# Fitting a minibinder to a bacterial four-helix bundle

The target, a bacterial four-helix bundle protein, poses a mixed chemical problem. Its site combines exposed hydrophobic side chains with acidic and basic ones, plus backbone groups at a helix end. A binder has to cover the greasy parts without stranding polar groups away from water.

Target sequence: MNQQELEDRLIYFAADIVNFIEMLPATTAGKHFAGQLVRSGTSPALNYGEARGAESRKDFIHKNKVVLKELRESLIALKIIKIVKLIYGDQFLLNKLLKESDELVSIFVATLKSLGGK

Starting 80-residue binder: SASPAQRAANLRAFQDAFMEVQLLIRQGRRENPDPDALRRAAAELDDEDAVSEDEWTDDDPGAAARLRRRGRKILRKFRQ

Modelled complex:
Amino acid sequence: MNQQELEDRLIYFAADIVNFIEMLPATTAGKHFAGQLVRSGTSPALNYGEARGAESRKDFIHKNKVVLKELRESLIALKIIKIVKLIYGDQFLLNKLLKESDELVSIFVATLKSLGGK
Amino acid sequence: SASPAQRAANLRAFQDAFMEVQLLIRQGRRENPDPDALRRAAAELDDEDAVSEDEWTDDDPGAAARLRRRGRKILRKFRQ
């Protein structure tokens, strides 16, 4: 139940990212971040789902570390987008994604820290 | 050394513990939404009972209990 809720949250994050990249301008920077975010914003849900089928603790932990890595990449890209003001008009979705990615990063950082991981 | 069946059981118990710690952290986040507070609490966790990646084996049935204990430590510091 609750594992499904986090997986669903990552799926909705991915969907919001896919919708968000359509708001980026057709400039060099806009195309760059659209390409990066379509990959880094959707990968967390996929890797979290694959971790459920892991065949060892090491594999399971690695897949969850990949989730964290992709969430951090998405968060940093969104921060840059905000700083350089690539989104015109309504800022709601950008601010929603900034908040959600930051919250997801903090959850995975704390969970992975409980492993004593490096 | 653990049998294949015992290693599979240890893996499932470890995955369950990981999900339980994630749930506790998410519940704590609802009580305190400041992500910096959670990061600080996690950073204050000592490494006394931490293990390296090379030691993350499926032979040890105690890994799930250690994970739960460390997760509860993070939550206690977070709730401060």
């Amino acid at each position: 139940m609750n594992q499904q809720e986090l997986e669903d949250r990552l799926i909705y994050f991915a969907a919001d990212i896919v919708n968000f990249i359509e708001m980026l301008p057709a400039t060099t920077a806009g195309k760059h971040f659209a390409g990066q975010l379509v990959r880094s914003g959707t990968s967390p849900a996929l890797n979290y789902g694959e971790a459920r089928g892991a065949e060892s603790r090491k594999d399971f932990i690695h897949k969850n570390k990949v989730v964290l890595k992709e969430l951090r990449e998405s968060l940093i890209a969104l921060k840059i987008i905000k700083i350089v003001k690539l989104i015109y008009g309504d800022q709601f979705l950008l601010n929603k994604l900034l908040k959600e990615s930051d919250e997801l990063v903090s959850i995975f950082v704390a969970t992975l820290k409980s492993l004593g991981g490096k | 050394s653990a049998s294949p069946a015992q290693r599979a059981a240890n893996l499932r118990a470890f995955q369950d513990a990981f999900m339980e710690v994630q749930l506790l952290i998410r519940q704590g986040r609802r009580e305190n939404p400041d992500p910096d507070a959670l990061r600080r609490a996690a950073a204050e966790l000592d490494d006394e009972d931490a293990v390296s990646e090379d030691e993350w084996t499926d032979d040890d049935p105690g890994a799930a209990a250690r994970l739960r204990r460390r997760g509860r430590k993070i939550l206690r510091k977070f709730r401060q």

All structures and binding outcomes here are computed predictions, not measurements. Each design makes one swap in the running best, initially the starting binder.

## 1. Phe18Glu

The swap is Phe18Glu, and the predicted outcome is a loss of affinity. Binder Phe18, in helix 1, lies against target Phe60, Asn64, Thr111, Leu112 and Leu115. Glutamate gives up Asn64 and Leu112, and probably pays to bury its charge among the rest. Phenylalanine stays.

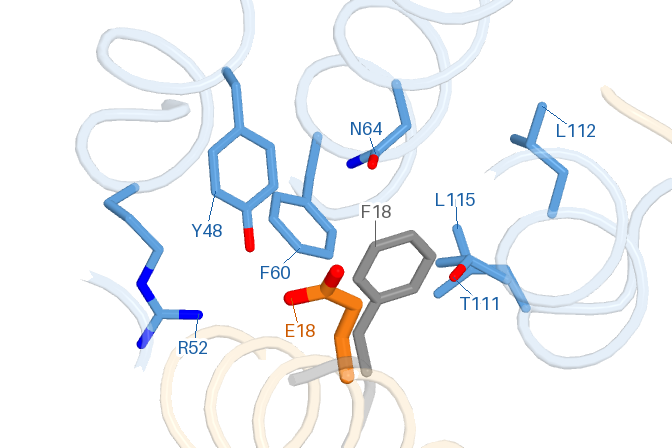
Phe18Glu near target Phe60, Thr111 and Leu115, with the old side chain gray, the new one orange and target residues blue. The close-ups each come from a single predicted structure, whose polar contacts are dashed; the discussion ignores those that don't recur across predictions.

## 2. Leu67Glu

With Leu67Glu, the target is predicted to find this binder a far looser partner. Leucine in helix 3 rests on target Ser114 and Leu115. The variant cannot be placed reliably, so its contacts are unknown, but a carboxylate plausibly suits that leucine neighbor poorly.

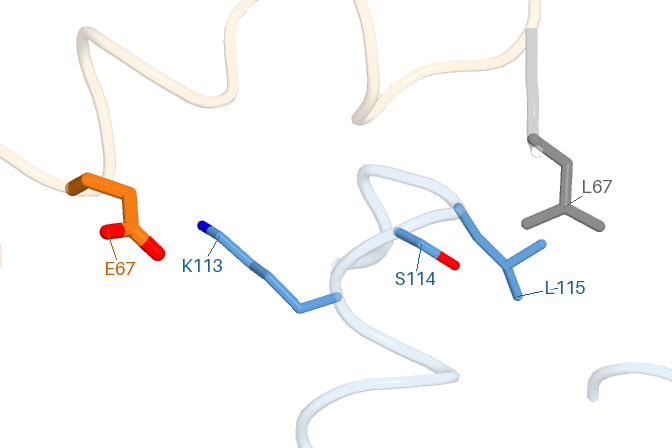
Leu67Glu laid onto the earlier pose, beside target Lys113, Ser114 and Leu115.

## 3. Phe14Ile

Once Phe14Ile is made, the modelled interaction is undermined. The helix 1 ring spans target Arg57, Phe60, Ile61 and Leu115, whereas isoleucine reaches only Phe60. Being hydrophobic seems insufficient here without the ring's reach.

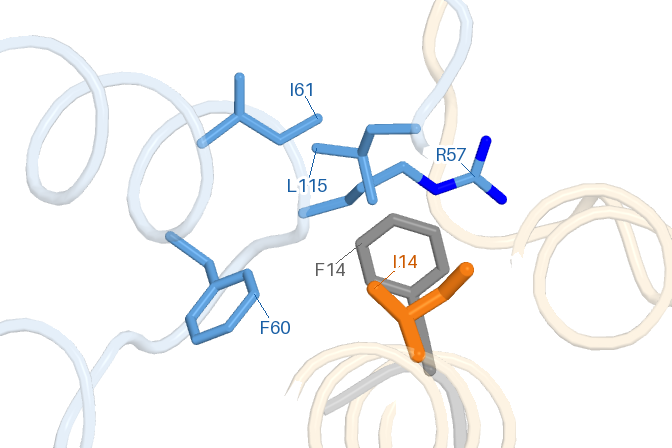
Phe14Ile among target Arg57, Phe60, Ile61 and Leu115.

## 4. Arg39Thr

For Arg39Thr, the prediction is essentially no change in affinity. Arginine in helix 2 forms a salt bridge with target Asp102, while threonine makes no lasting contact. The bridge appears dispensable, as ion pairs competing with water often are. The running best keeps arginine.

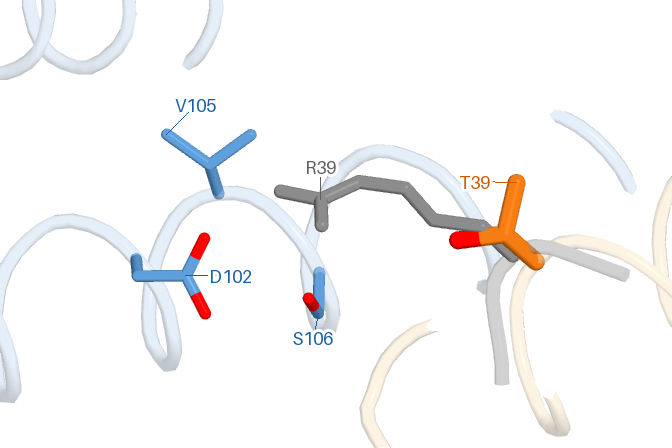
Arg39Thr opposite target Asp102, Val105 and Ser106.

## 5. Gly71Ala

Build in Gly71Ala, and the target is expected to find a much unchanged partner. Both residues only graze target Ser114 from helix 3, so the added methyl apparently has little to grip. Glycine stays.

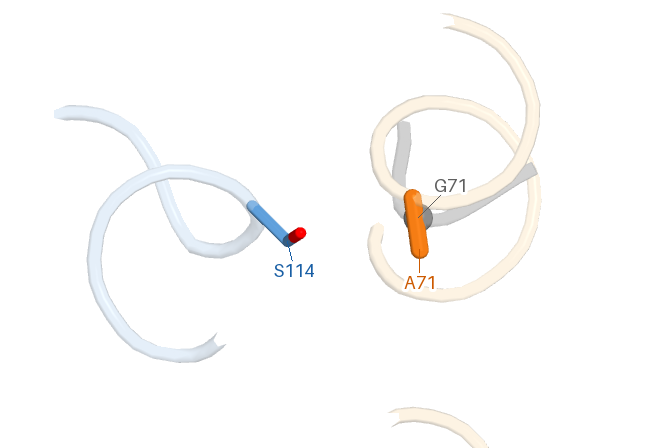
Gly71Ala beside target Ser114.

## 6. Arg70Ala

Arg70Ala weakens the predicted interaction. From helix 3, arginine hydrogen-bonds to the backbone of target Lys113 and Ser114. Alanine still touches Ser114 but cannot make those bonds. Carbonyls near a helix end often lack partners, which may explain the value of a long, positive donor.

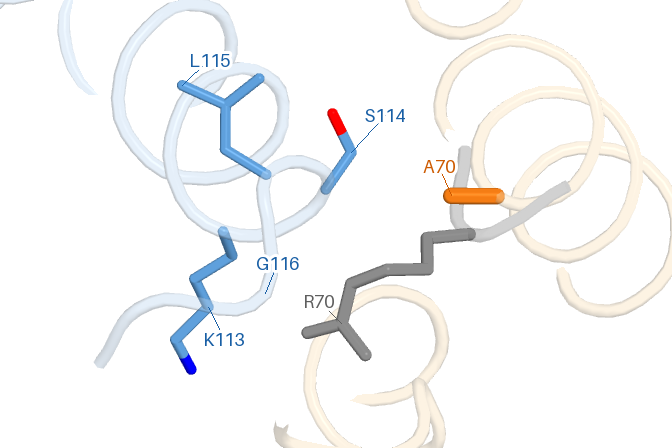
Arg70Ala with target Lys113, Ser114, Leu115 and Gly116.

## 7. Leu45Tyr

The computed outcome of Leu45Tyr is a loss of affinity. Either loop residue touches target Lys113, but with tyrosine, binder Arg70 loses its hydrogen bonds to the target backbone and binder Ala42 leaves Lys113. The bulkier ring seems to shift the fit, and new contacts elsewhere do not compensate.

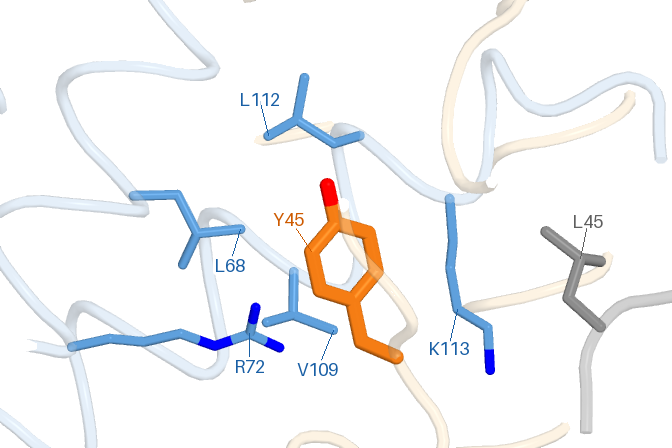
Leu45Tyr near target Val109, Leu112 and Lys113, with the old binder laid onto the new pose.

## 8. Arg39Met

With Arg39Met, the binder is predicted to remain an equivalent partner. Methionine trades the salt bridge to target Asp102 for packing against Ser106 and Val109. Charged, small polar and hydrophobic residues all fare alike here, and arginine is retained.

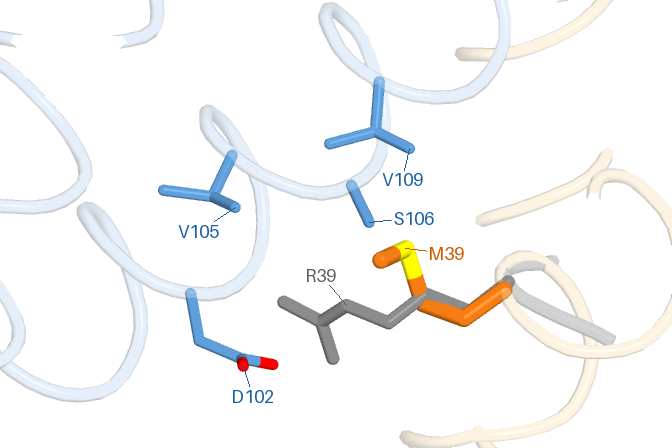
Arg39Met facing target Asp102, Ser106 and Val109.

## 9. Leu23Arg

Once Leu23Arg is made, the predicted interaction is strengthened. Leucine in helix 1 scarcely reaches target Asn2, while arginine settles against it. A polar side chain may better suit this edge of the interface. This becomes the running best.

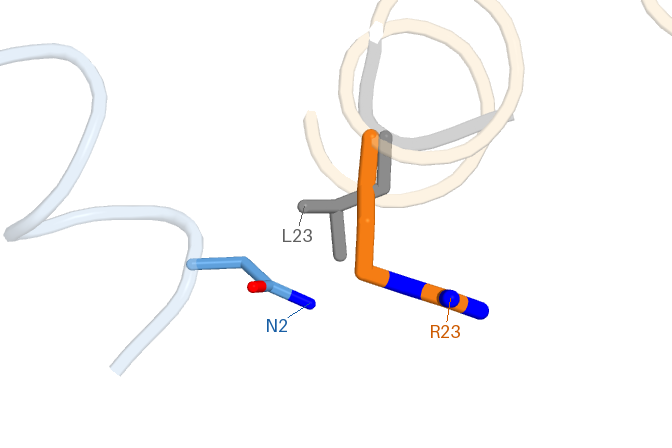
Leu23Arg next to target Asn2.

## 10. Leu11Asp

For Leu11Asp, the predicted outcome is a large loss of affinity. Leucine in helix 1 lies along target Glu55, Ser56 and Arg57. No trustworthy arrangement emerges for aspartate, though lost packing and repulsion from Glu55 are plausible causes. Even polar residues offer surface for a leucine to cover.

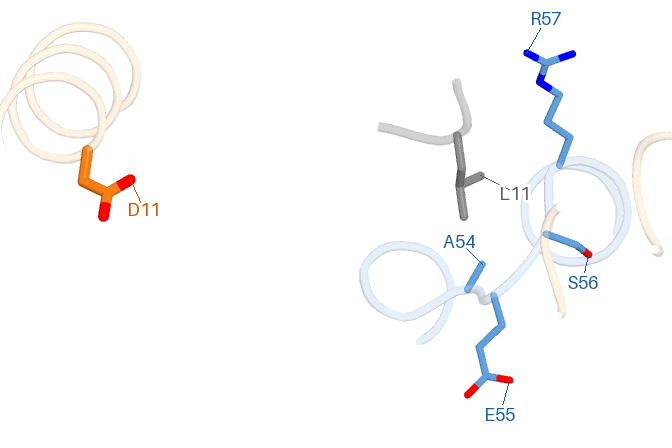
Leu11Asp laid onto the earlier pose, by target Glu55, Ser56 and Arg57.

## 11. Met19Tyr

If Met19Tyr is introduced, the target is predicted to find a far tighter partner. Methionine in helix 1 meets only target Gln3. Tyrosine keeps that contact and adds Tyr48 and Phe60, while binder Gln22 also packs against Tyr48. The ring probably helps by joining the target's aromatic patch, and the swap is carried forward.

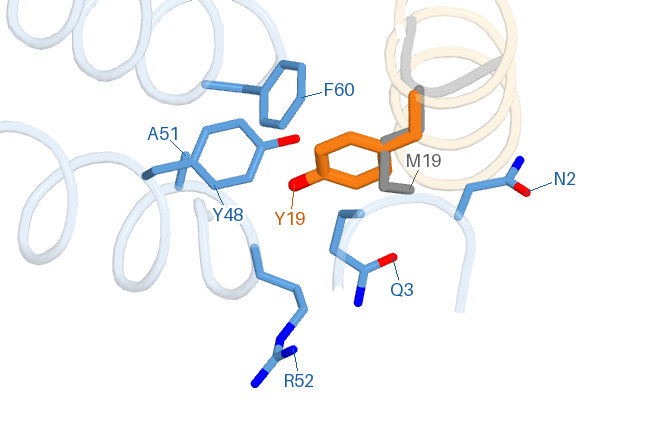
Met19Tyr among target Gln3, Tyr48 and Phe60.

## 12. Arg23Ile

Arg23Ile undermines the modelled interaction. Isoleucine keeps arginine's contact with target Asn2 and even adds Met1, so these contacts do not explain the loss. It does echo leucine's poorer showing here, and arginine stays.

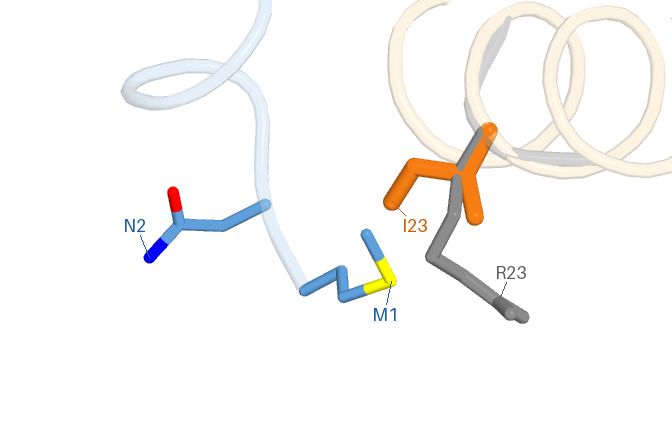
Arg23Ile beside target Met1 and Asn2.

## 13. Arg29Leu

The predicted outcome of Arg29Leu is a gain of affinity. Arginine in helix 1 bridges to target Glu103 and touches Ile107, but also sits near the positive target Arg9. Leucine keeps only Ile107. Nonpolar packing without the repulsion apparently outweighs the salt bridge, and this becomes the running best.

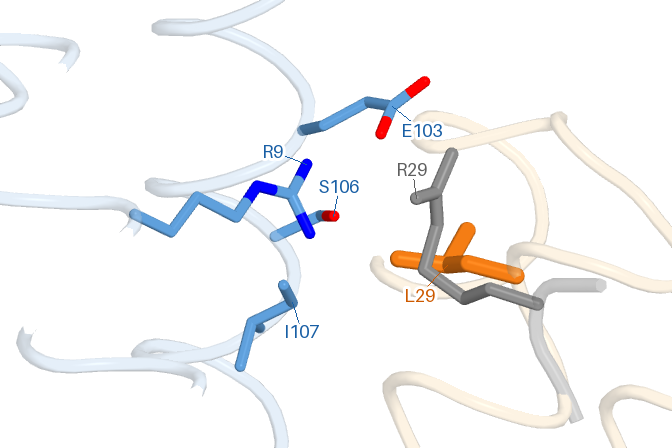
Arg29Leu with target Arg9, Glu103 and Ile107.

## 14. Ala43Met

Given Ala43Met, the target is expected to find much the same partner. Alanine in helix 2 brushes target Lys113, and methionine merely skims Val109 and Lys113. Extra bulk without close packing seems to buy nothing, so alanine remains.

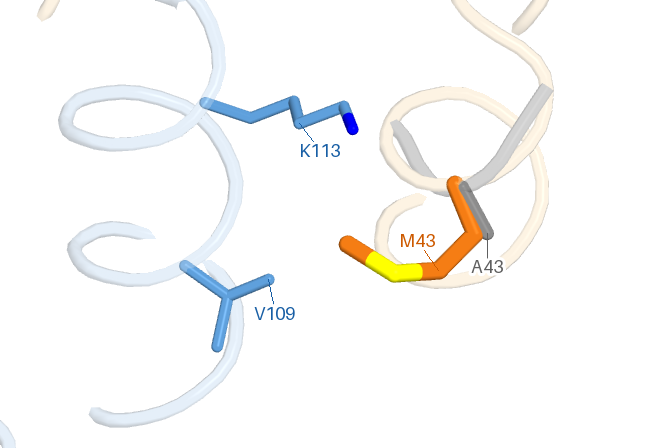
Ala43Met near target Val109 and Lys113.

## 15. Arg23Gln

After Arg23Gln, the predicted interaction is preserved. Arginine has no persistent target contact in the running best, and glutamine touches target Asn2. With leucine and isoleucine both trailing arginine, polarity looks more important than charge or any particular contact. Arginine is kept.

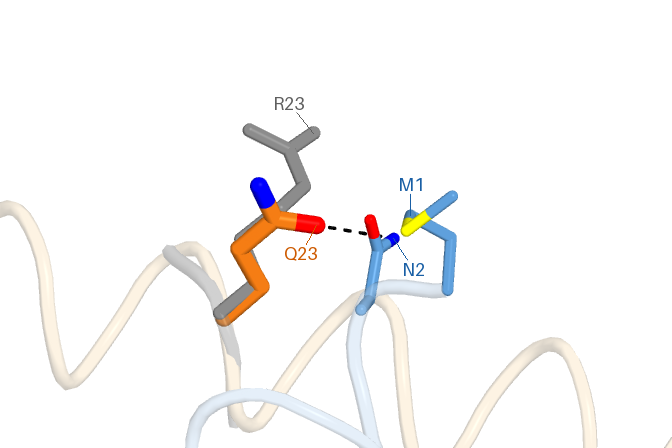
Arg23Gln alongside target Met1 and Asn2.

## 16. Phe18Leu

For Phe18Leu, computed affinity is about unchanged. Leucine retains target Phe60, Thr111 and Leu115, and binder Gln22 gains hydrogen bonds to target Asn64 and Thr111. Glutamate keeps the same neighbors as leucine yet fares worse, suggesting that nonpolar character matters more than the ring. Phenylalanine remains.

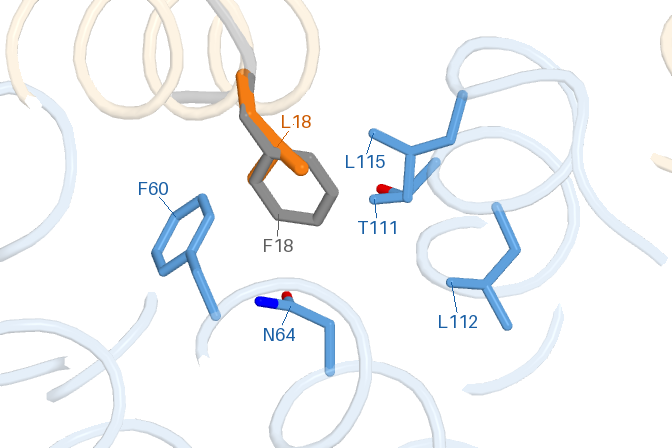
Phe18Leu amid target Phe60, Asn64, Thr111 and Leu115.

## 17. Ala50Glu

With Ala50Glu, the target is predicted to find an equally good partner. Both loop residues touch target Gly116, and the added charge can presumably stay in water. The swap is not carried forward.

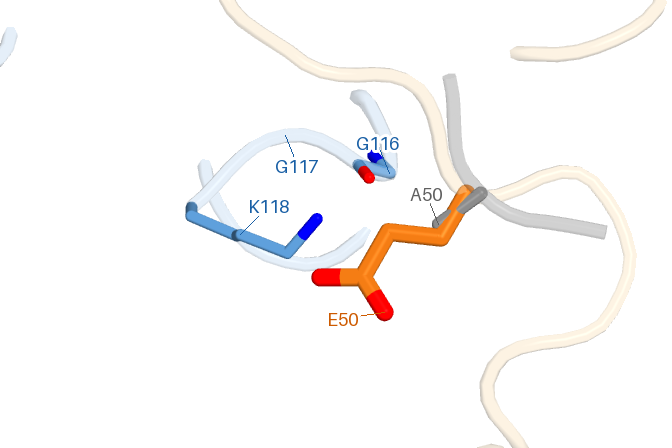
Ala50Glu by target Gly116, Gly117 and Lys118.

## 18. Asp58Glu

Once Asp58Glu is made, the modelled interaction holds about level. The longer loop residue still touches target Ser56 and hydrogen-bonds to the Arg57 backbone, but packing against Arg57 replaces the salt bridge. The trade appears even, and aspartate stays.

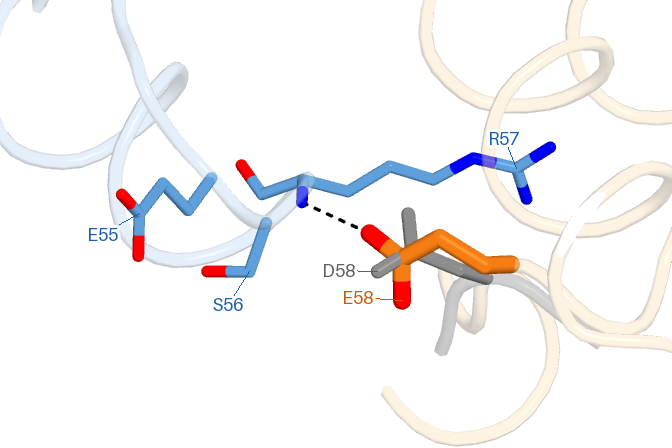
Asp58Glu against target Glu55, Ser56 and Arg57.

## What this target wants

The best design overall is Met19Tyr + Leu23Arg + Arg29Leu, with a confidently modelled interface and far better predicted binding than the start.

Final sequence: SASPAQRAANLRAFQDAFYEVQRLIRQGLRENPDPDALRRAAAELDDEDAVSEDEWTDDDPGAAARLRRRGRKILRKFRQ

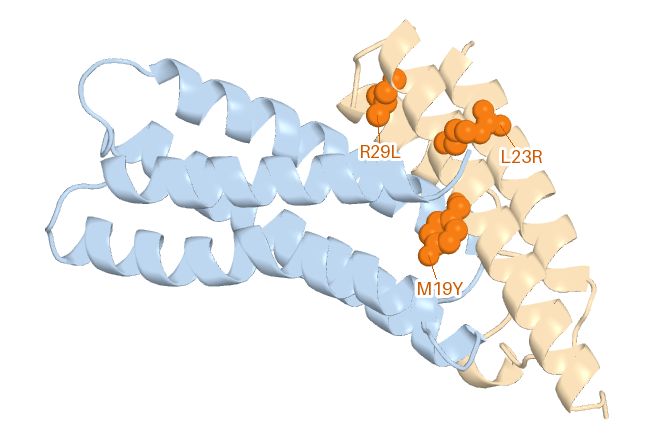
The final complex, with the target pale blue, the binder pale orange and side chains that differ from the start as orange spheres.

The predictions favor a hydrophobic center over target Phe60 and Leu115. On the binder, that means phenylalanine's reach at 14, phenylalanine or leucine at 18, and tyrosine at 19 extending to target Tyr48. Leucines at binder positions 11, 29, 45 and 67 cover the surrounding surface.

Among the binder's polar residues, they favor Arg70 donating hydrogen bonds to the target backbone, and arginine or glutamine at 23. Positions 39, 43, 50, 58 and 71 tolerate the swaps tried, and the salt bridges from 29, 39 and 58 can each be given up without predicted cost.

They argue against acidic residues at binder positions 11, 18 and 67, trimming 14 or 70, a bulky ring at 45, aliphatic residues at 23, and a positive charge at 29 beside target Arg9.